The target is a bacterial response regulator, or one domain of it: MRVFIVEDSEVVRERLITMLSEIKGVEIVGEAENTVEAIKAIREQRPIVVILDLRLTAGNGIEVLKGLRQEQIPAMVIVLTNYPYPQYRKRCMDLGADYFFDKSTGFEKVSQVLKQLIRNS

The starting binder is a nanobody: QVQLVESGGGLVQAGGSLRLSCAASGFTFPIHMMAWYRQAPGKEREWVAAIISGGGFTKYADSVKGRFTISRDNAKNTVYLQMNSLKPEDTAVYYCYVNSNRVYWGQGTQVTVSA

Predicted structure:
């Protein structure tokens, strides 16, 4: 399962990498800290799953969702955010996000989604 | 030798149905995602539908939701696209897409929907 990470916090990114490395069958194909690099790398790597933080230092994760839609990239998008406001959730889902998780509980939920996808292979 | 064999294209009247197939063979890595793209003359290739793993997750472009159904036969490594209520706007070359260790493309099959 080829996974891409969009996250500008080194601490959060390292925690995600550690968690994903424990899941047999997951391959982390890249990571990006900003919108422009994320869209470019995702186009090149063609990941199956994208884990996306809405709050990026150099932009808004909503712009990544728009870019993936414009680039015709059919990846599963899991939004992972510290700001799980209902309006952001609706906007992300309308733009093609598949999951929207609060970071406080979201690492376990991301792990469960990925394990279920691999089990059903 | 990796091979993608597409079939099921053709000419159909608006409101009709077609079923596309893509059989994947020669893969030594897991096939985690299969999908369909389409390209009309003079337009960019666009994503239509995707299926991840054994069919636990499916995703559709807005323009085909409710009309098209993607499915997969894991024993045969074959993806299907059931296309119902076809419109002239669905006229395109339909391409099989396989995401495994990397992305692989089919040769395409023509779908033509007449008014």
């Amino acid at each position: 399962m080829r996974v891409f990470i969009v996250e500008d916090s080194e601490v959060v990114r390292e925690r995600l990498i550690t968690m994903l490395s424990e899941i047999k069958g997951v391959e982390i194909v890249g990571e990006a800290e900003n919108t422009v690099e994320a869209i470019k790398a995702i186009r090149e790597q063609r990941p199956i799953v994208v884990i996306l933080d809405l709050r990026l230092t150099a932009g808004n994760g909503i712009e990544v969702l728009k870019g993936l839609r414009q680039e015709q990239i059919p990846a599963m998008v899991i939004v992972l955010t510290n700001y799980p406001y209902p309006q952001y959730r609706k906007r992300c889902m309308d733009l093609g996000a598949d999951y929207f998780f609060d970071k406080s509980t979201g690492f376990e939920k991301v792990s469960q989604v990925l394990k279920q996808l691999i089990r059903n292979s | 030798q990796v091979q993608l064999v597409e079939s099921g294209g053709g000419l159909v009247q608006a409101g009709g149905s077609l079923r596309l197939s893509c059989a994947a063979s020669g893969f030594t890595f897991p096939i985690h995602m299969m999908a369909w793209y389409r390209q009309a003359p003079g337009k960019e290739r666009e994503w239509v539908a995707a299926i991840i793993s054994g069919g636990g997750f499916t995703k559709y472009a807005d323009s085909v939701k409710g009309r098209f159904t993607i499915s997969r036969d894991n024993a045969k490594n074959t993806v299907y696209l059931q296309m119902n209520s076809l419109k002239p706007e669905d006229t395109a070359v339909y391409y099989c897409y396989v995401n495994s260790n990397r992305v692989y493309w089919g040769q395409g099959t023509q779908v033509t929907v007449s008014a």

The site includes target Met1, Arg2, Arg46, Ile48, Gln72 to Met76, Asp98 and the C-terminal tail. The binder's CDR loops and framework both touch it. Numbering runs sequentially along each chain, not by an antibody scheme, and all mutations are in the binder. Structures and changes in binding alike are computed, not measured. Each trial is compared with the parent sequence, the best design so far.

## Trial 1

Problem: Ile31 has no steady contact; Met33 touches target Ile48 and Pro74. Would phenylalanine in place of Ile31 and leucine in place of Met33 bind better or worse?

Solution: Better, by prediction, and both are kept. Leu33 retains those contacts, while Phe31 reaches target Met1 and Ser121, probably burying more surface.

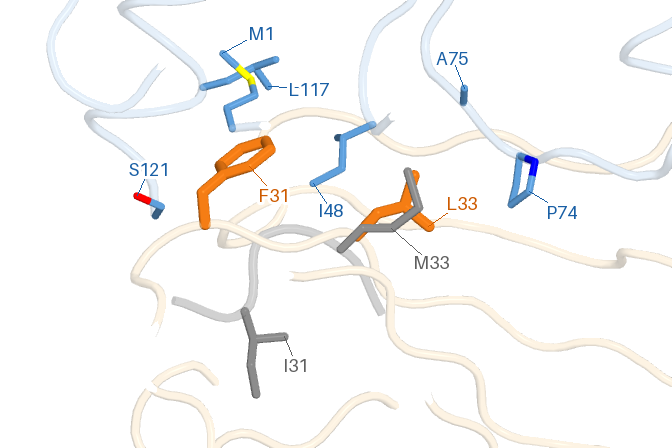
Phe31 and Leu33 (orange) replace the old side chains (gray) near target Met1, Ile48 and Pro74 (blue). Dashes in these pictures mark polar contacts in a single prediction; the discussion ignores those that don't recur across predictions.

## Trial 2

Problem: Phe31 touches target Met1 and Ser121; Ser53 grazes the latter. Do isoleucine in place of Phe31 and threonine in place of Ser53 tighten or loosen the modelled complex?

Solution: Neither appreciably, so the parent sequence stays. Ile31 loses those contacts and Thr53 grazes target Asn120. New packing elsewhere on target Ile48 and Pro74 may compensate.

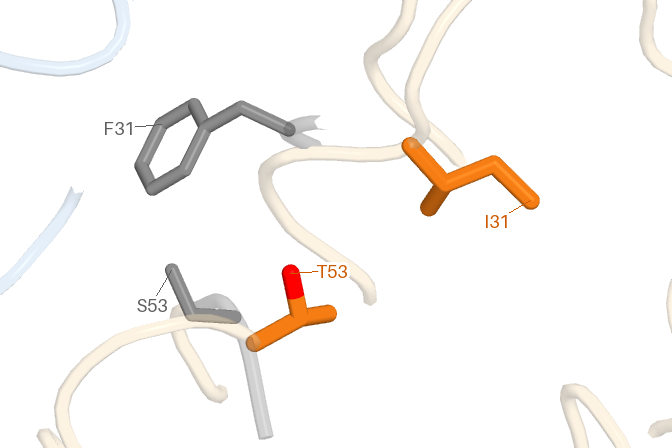
Ile31 and Thr53 are shown with the old binder overlaid on the new pose.

## Trial 3

Problem: Phe31 touches target Met1 and Ser121, Leu33 target Ile48 and Pro74, and Val103 target Arg46. Is methionine in place of Phe31 and Val103, with valine in place of Leu33, expected to increase affinity?

Solution: No; a large decrease is expected. Only the contact with target Ser121 disappears, which hardly explains the drop.

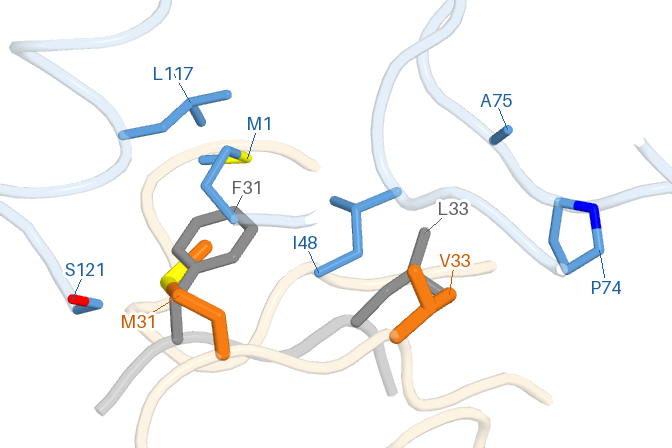
Met31 and Val33 appear near target Met1, Ile48 and Pro74.

## Trial 4

Problem: Pro30 grazes target Ser121; Phe31 touches it and target Met1. Would serine in place of Pro30 and isoleucine in place of Phe31 bind better or worse?

Solution: Far worse, by prediction, with no reliable pose. Ile31 is tolerated in trial 2, so losing proline's rigidity may contribute.

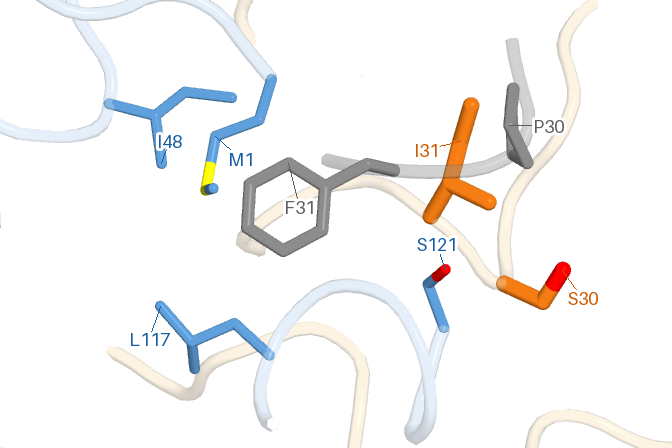
Ser30 and Ile31 are overlaid on the earlier pose near target Met1 and Ser121.

## Trial 5

Problem: Leu33 touches target Ile48 and Pro74; Ser53 and Ser100 graze target Ser121 and Arg2, respectively. Do isoleucine in place of Leu33, aspartate in place of Ser53 and asparagine in place of Ser100 tighten or loosen the complex?

Solution: They loosen the modelled complex. Contacts scarcely change and offer no explanation.

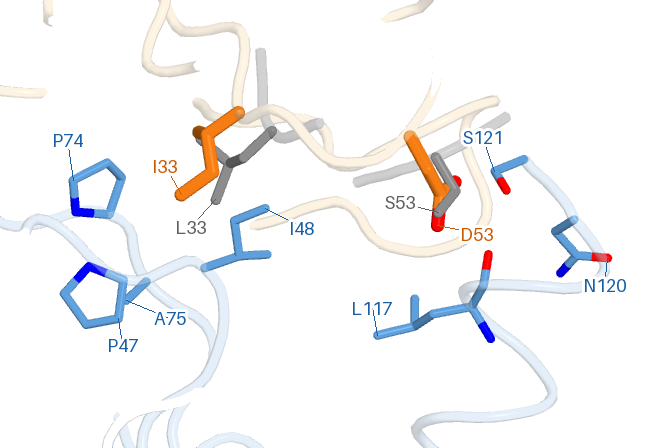
Ile33 and Asp53 appear near target Pro74, Leu117 and Ser121.

## Trial 6

Problem: Thr28 and Phe29 lack steady contacts; Pro30 grazes target Ser121. Are leucine, threonine and arginine in their respective places expected to increase affinity?

Solution: Yes, an increase is expected, and all three are kept. Only Arg30 touches the target, hydrogen-bonding to its Ile118 backbone. Binder Ser53 also gains a backbone hydrogen bond to target Ser121. These may secure the tail.

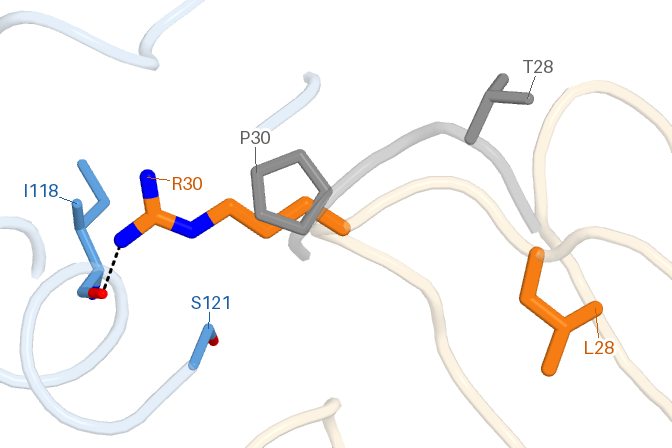
Leu28 and Arg30 are shown with target Ile118 and Ser121.

## Trial 7

Problem: Gly54 grazes target Asn120 and Ser121; Asn99 hydrogen-bonds to the target's Arg2 and Arg46 backbone. Would leucine in place of Gly54 and phenylalanine in place of Asn99 bind better or worse?

Solution: Far worse in the model, and the pose is uncertain. Phenylalanine cannot make asparagine's hydrogen bonds, and leucine may crowd the turn.

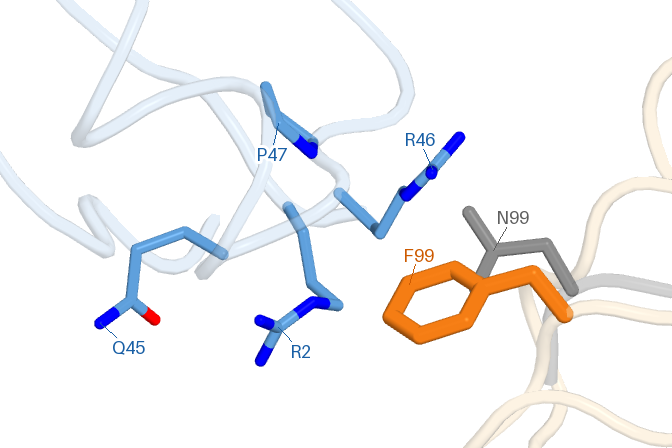
Phe99 appears near target Arg2 and Arg46.

## Trial 8

Problem: Leu33 touches target Pro74, Phe57 target Met76 and Asp98, and Asn99 target Arg2 and Arg46. Do tyrosine, threonine and serine in their respective places tighten or loosen the complex?

Solution: They greatly loosen the modelled complex, leaving no dependable pose. Tyrosine may be too bulky, and the others too short.

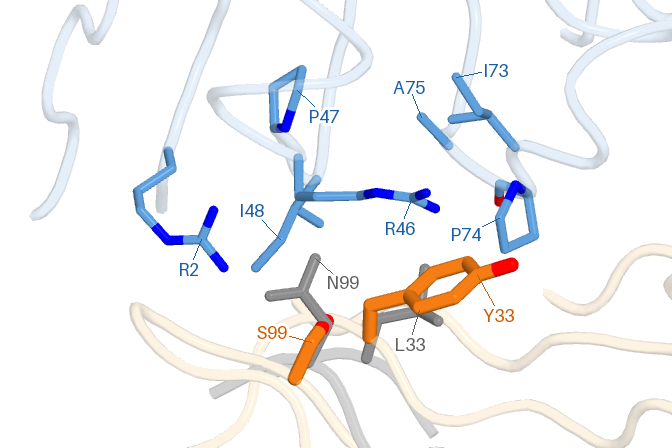
Tyr33 and Ser99 are overlaid on the earlier pose near target Arg2, Arg46 and Pro74.

## Trial 9

Problem: Ser53's backbone hydrogen-bonds to target Ser121; Gly54 grazes the tail. Are alanine in place of Ser53 and serine in place of Gly54 expected to increase affinity?

Solution: No; a decrease is expected. Ser54 meets target Asn120 and Ser121, but Ala53 loses contact and binder Ile52 leaves target Met76, suggesting a displaced loop.

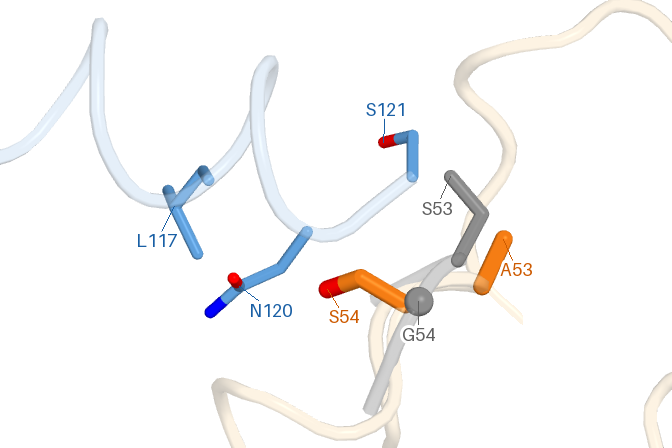
Ala53 and Ser54 appear near target Asn120 and Ser121.

## Trial 10

Problem: Gly56 grazes target Leu117 and Asn120, Ser100's backbone hydrogen-bonds to target Arg2, and Arg102 lacks steady contact. Would serine, glutamine and glycine in their respective places bind better or worse?

Solution: Better, by prediction, and all three are kept. Ser56 rests against target Asn120; the other two make no lasting contact. Binder Ile52 regains target Leu117. Closer packing on the tail may outweigh lost hydrogen bonds to target Arg2.

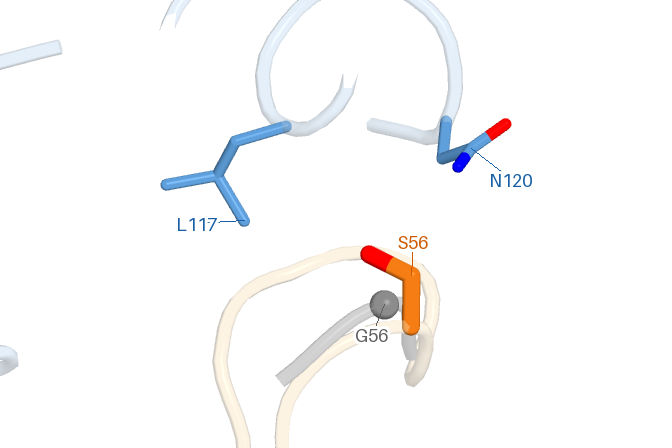
Ser56 appears near target Leu117 and Asn120.

## Trial 11

Problem: Arg30 holds target Ile118 and Ser121, Ser56 touches target Asn120, and Asn101 hydrogen-bonds to target Arg2. Do serine, glycine and aspartate in their respective places tighten or loosen the complex?

Solution: They loosen the modelled complex, probably through lost contacts. Ser30 and Gly56 only graze the tail, and Asp101 leaves target Arg2 despite their opposite charges.

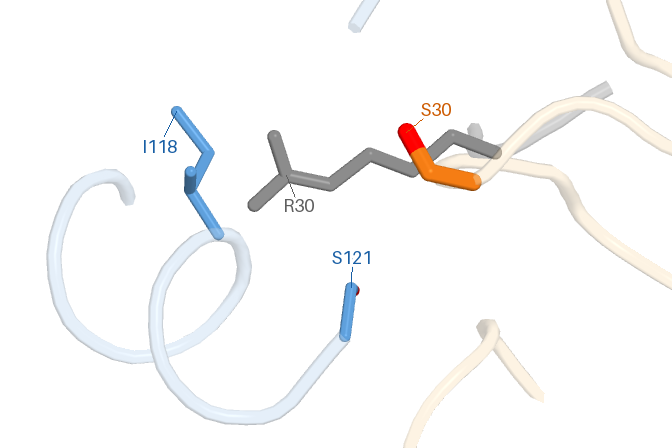
Ser30 appears near target Ile118 and Ser121.

## Trial 12

Problem: Phe31 touches target Met1, Gly25, Ile118 and Ser121; Leu33 target Pro74; and Ile52 target Ile48, Met76 and Leu117. Is leucine in place of Phe31, with valine in place of Leu33 and Ile52, expected to increase affinity?

Solution: No; a large decrease is expected. The binder shifts toward target Glu14 and Ile17, perhaps because smaller side chains underfill the original site.

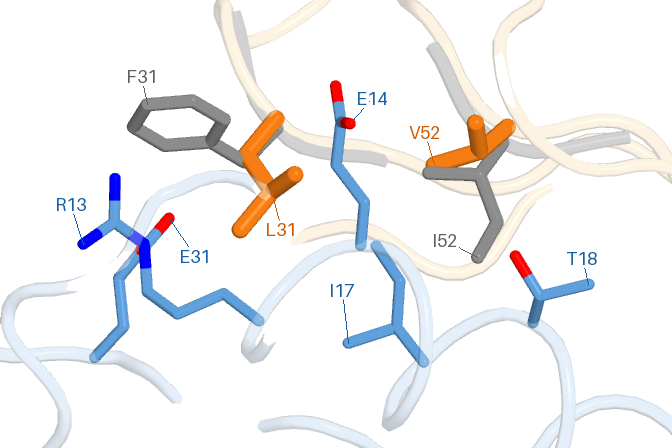
Leu31 and Val52 appear near target Glu14 and Ile17, with the old binder overlaid.

## Trial 13

Problem: Arg30 and Phe31 both touch the tail, and Phe31 also target Met1 and Gly25. Would proline in place of Arg30 and isoleucine in place of Phe31 bind better or worse?

Solution: Far worse, by prediction. Neither restored residue makes steady contact, which probably weakens CDR1's hold on the tail.

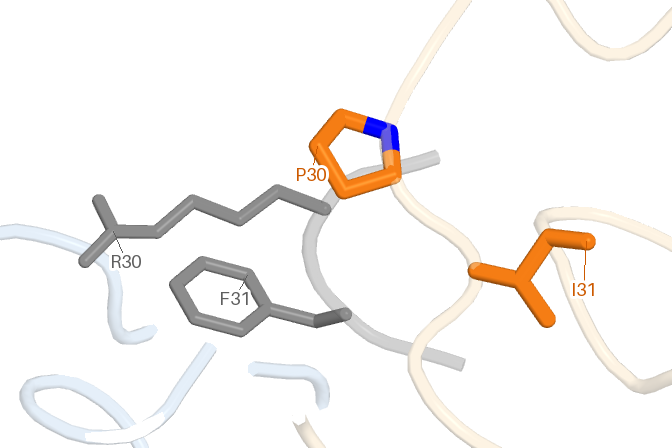
Pro30 and Ile31 are shown with the old binder overlaid on the new pose.

## Trial 14

Problem: Leu33 touches target Pro74; Ile52 touches target Ile48, Met76 and Leu117. Do alanine in place of Leu33 and valine in place of Ile52 tighten or loosen the complex?

Solution: They greatly loosen the modelled complex. In a different pose, Ala33 meets target Ile17 and Val52 target Glu14. As in trial 12, the hydrophobic centre seems to need bulk.

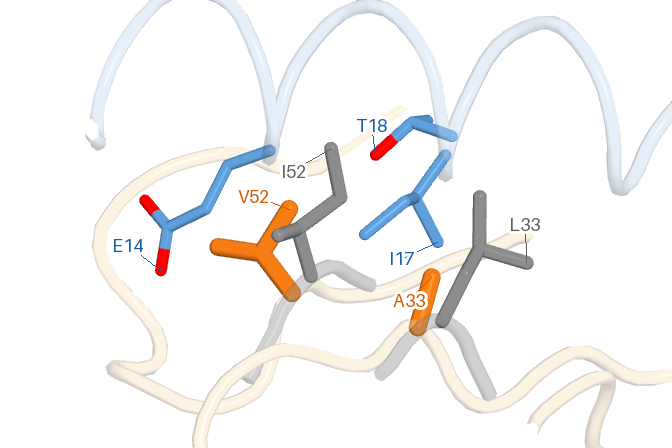
Ala33 and Val52 appear near target Glu14 and Ile17, with the old binder overlaid.

## Trial 15

Problem: Phe31 spans target Met1, Gly25 and the tail; Ser53 touches target Ser121. Are lysine in place of Phe31 and asparagine in place of Ser53 expected to increase affinity?

Solution: No; a large decrease is expected. Asn53 keeps serine's contact, but Lys31 retains only target Met1 and Ile118, and binder Arg30 releases the tail. A charge probably suits these hydrophobic neighbours poorly.

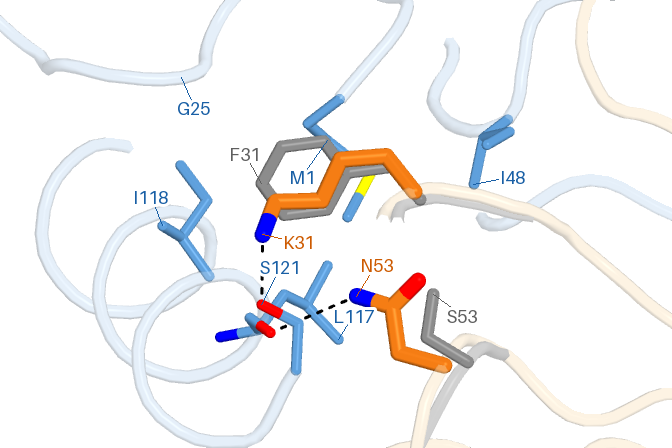
Lys31 and Asn53 appear near target Met1, Ile118 and Ser121.

## Trial 16

Problem: Ile52 touches target Ile48, Met76 and Leu117; Phe57 target Met76 and Asp98; and Asn101 target Arg2. Would leucine, methionine and aspartate in their respective places bind better or worse?

Solution: Far worse in the model. Met57 keeps both partners, but Leu52 retains only target Leu117, and Asp101 disengages. Isoleucine's branching and asparagine's hydrogen bond may both matter.

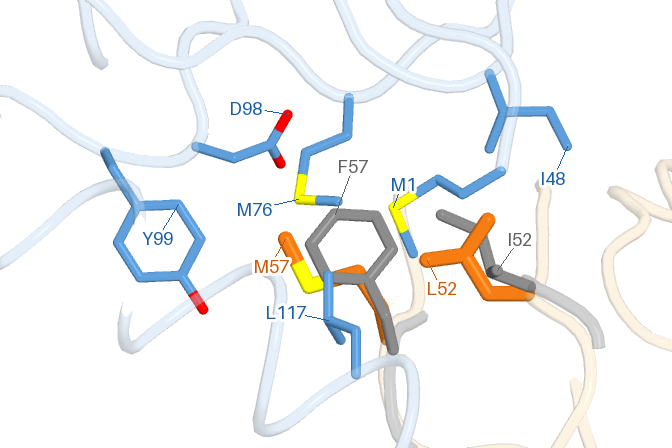
Leu52 and Met57 appear near target Met76, Asp98 and Leu117.

## Trial 17

Problem: Ser53 touches target Ser121, Ser56 touches target Asn120, and Gly54 grazes both. Does phenylalanine in place of Ser53 and Gly54, with aspartate in place of Ser56, tighten or loosen the complex?

Solution: It greatly loosens the modelled complex. Both rings reach the tail, but Asp56 only grazes it and binder Ile52 loses target Leu117. The bulk may disrupt existing packing.

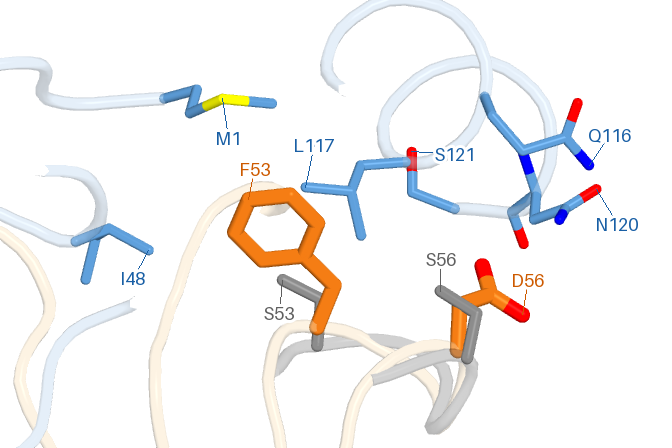
Phe53 and Asp56 appear near target Met1, Leu117 and Asn120.

## Trial 18

Problem: Arg30 and Ser53 hold the tail; Phe57 touches target Met76 and Asp98. Are valine, leucine and asparagine in their respective places expected to increase affinity?

Solution: No; a large decrease is expected. Leu53 adds target Leu117 and Asn57 hydrogen-bonds to target Tyr99, but lost hydrogen bonds to target Ile118 and Arg2 may cost more.

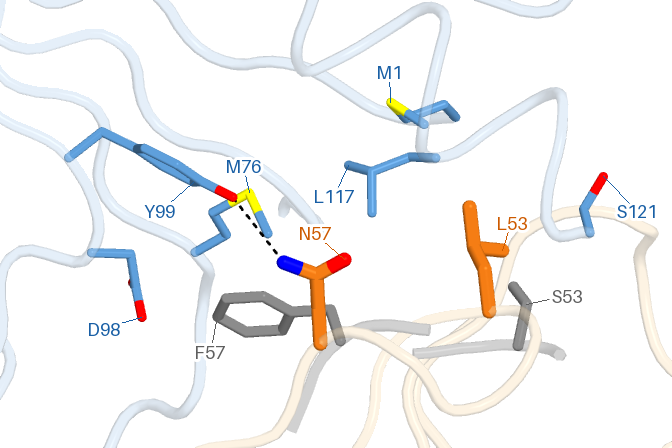
Leu53 and Asn57 appear near target Met76, Tyr99 and Leu117.

## Trial 19

Problem: Ile52 touches target Ile48, Met76 and Leu117. Lys59 forms a salt bridge with target Asp98 and hydrogen-bonds to the target's Ala75 and Gly96 backbones. Would leucine in place of Ile52 and arginine in place of Lys59 bind better or worse?

Solution: Worse, by prediction. Leu52 keeps only target Leu117. Arg59 loses lysine's bonds and lies against target Arg69, probably repelling it, while binder Asp62 loses its salt bridge to that arginine.

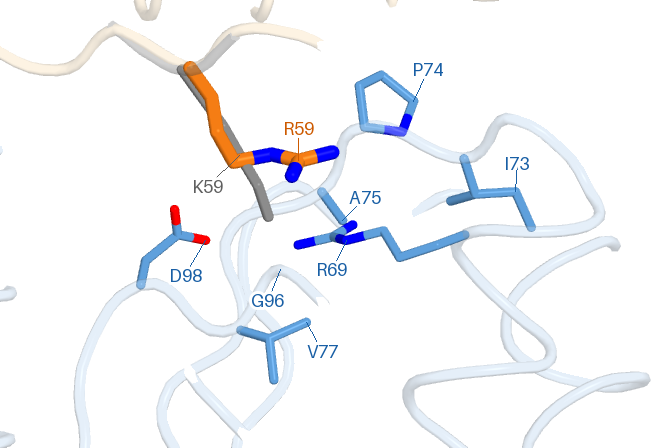
Arg59 appears near target Arg69, Ala75 and Asp98.

## What the target wants

The best design carries the mutations of trials 1, 6 and 10 and is predicted to bind far better than the start, with a confidently modelled interface: QVQLVESGGGLVQAGGSLRLSCAASGFLTRFHLMAWYRQAPGKEREWVAAIISGGSFTKYADSVKGRFTISRDNAKNTVYLQMNSLKPEDTAVYYCYVNQNGVYWGQGTQVTVSA

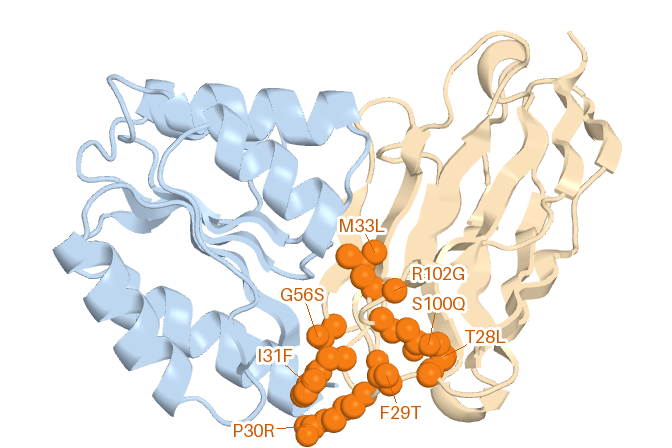
The final complex shows the target in pale blue, the binder in pale orange and the mutated side chains as orange spheres.

The predictions favor a hydrophobic centre on the binder: aromatic Phe31 between the target's two ends, Leu33 on target Pro74, branched Ile52 against target Ile48, Met76 and Leu117, and Phe57 on target Met76. Framework Tyr37 and Trp47 hold target Gln72 and Pro74.

Around this centre they favor polar side chains of suitable reach: Arg30 at the target's Ile118 backbone, Lys59 at target Asp98, Asp62 at target Arg69, and Asn99 and Asn101 at target Arg46 and Arg2. Small residues suit binder positions 53, 54 and 56, beside the tail.

They disfavor shrinking binder positions 33 and 52 together, leucine at 52, charge at 31, bulk in the CDR2 turn, arginine at 59 and aspartate at 101. Because every trial combines mutations, each single-position preference remains an inference.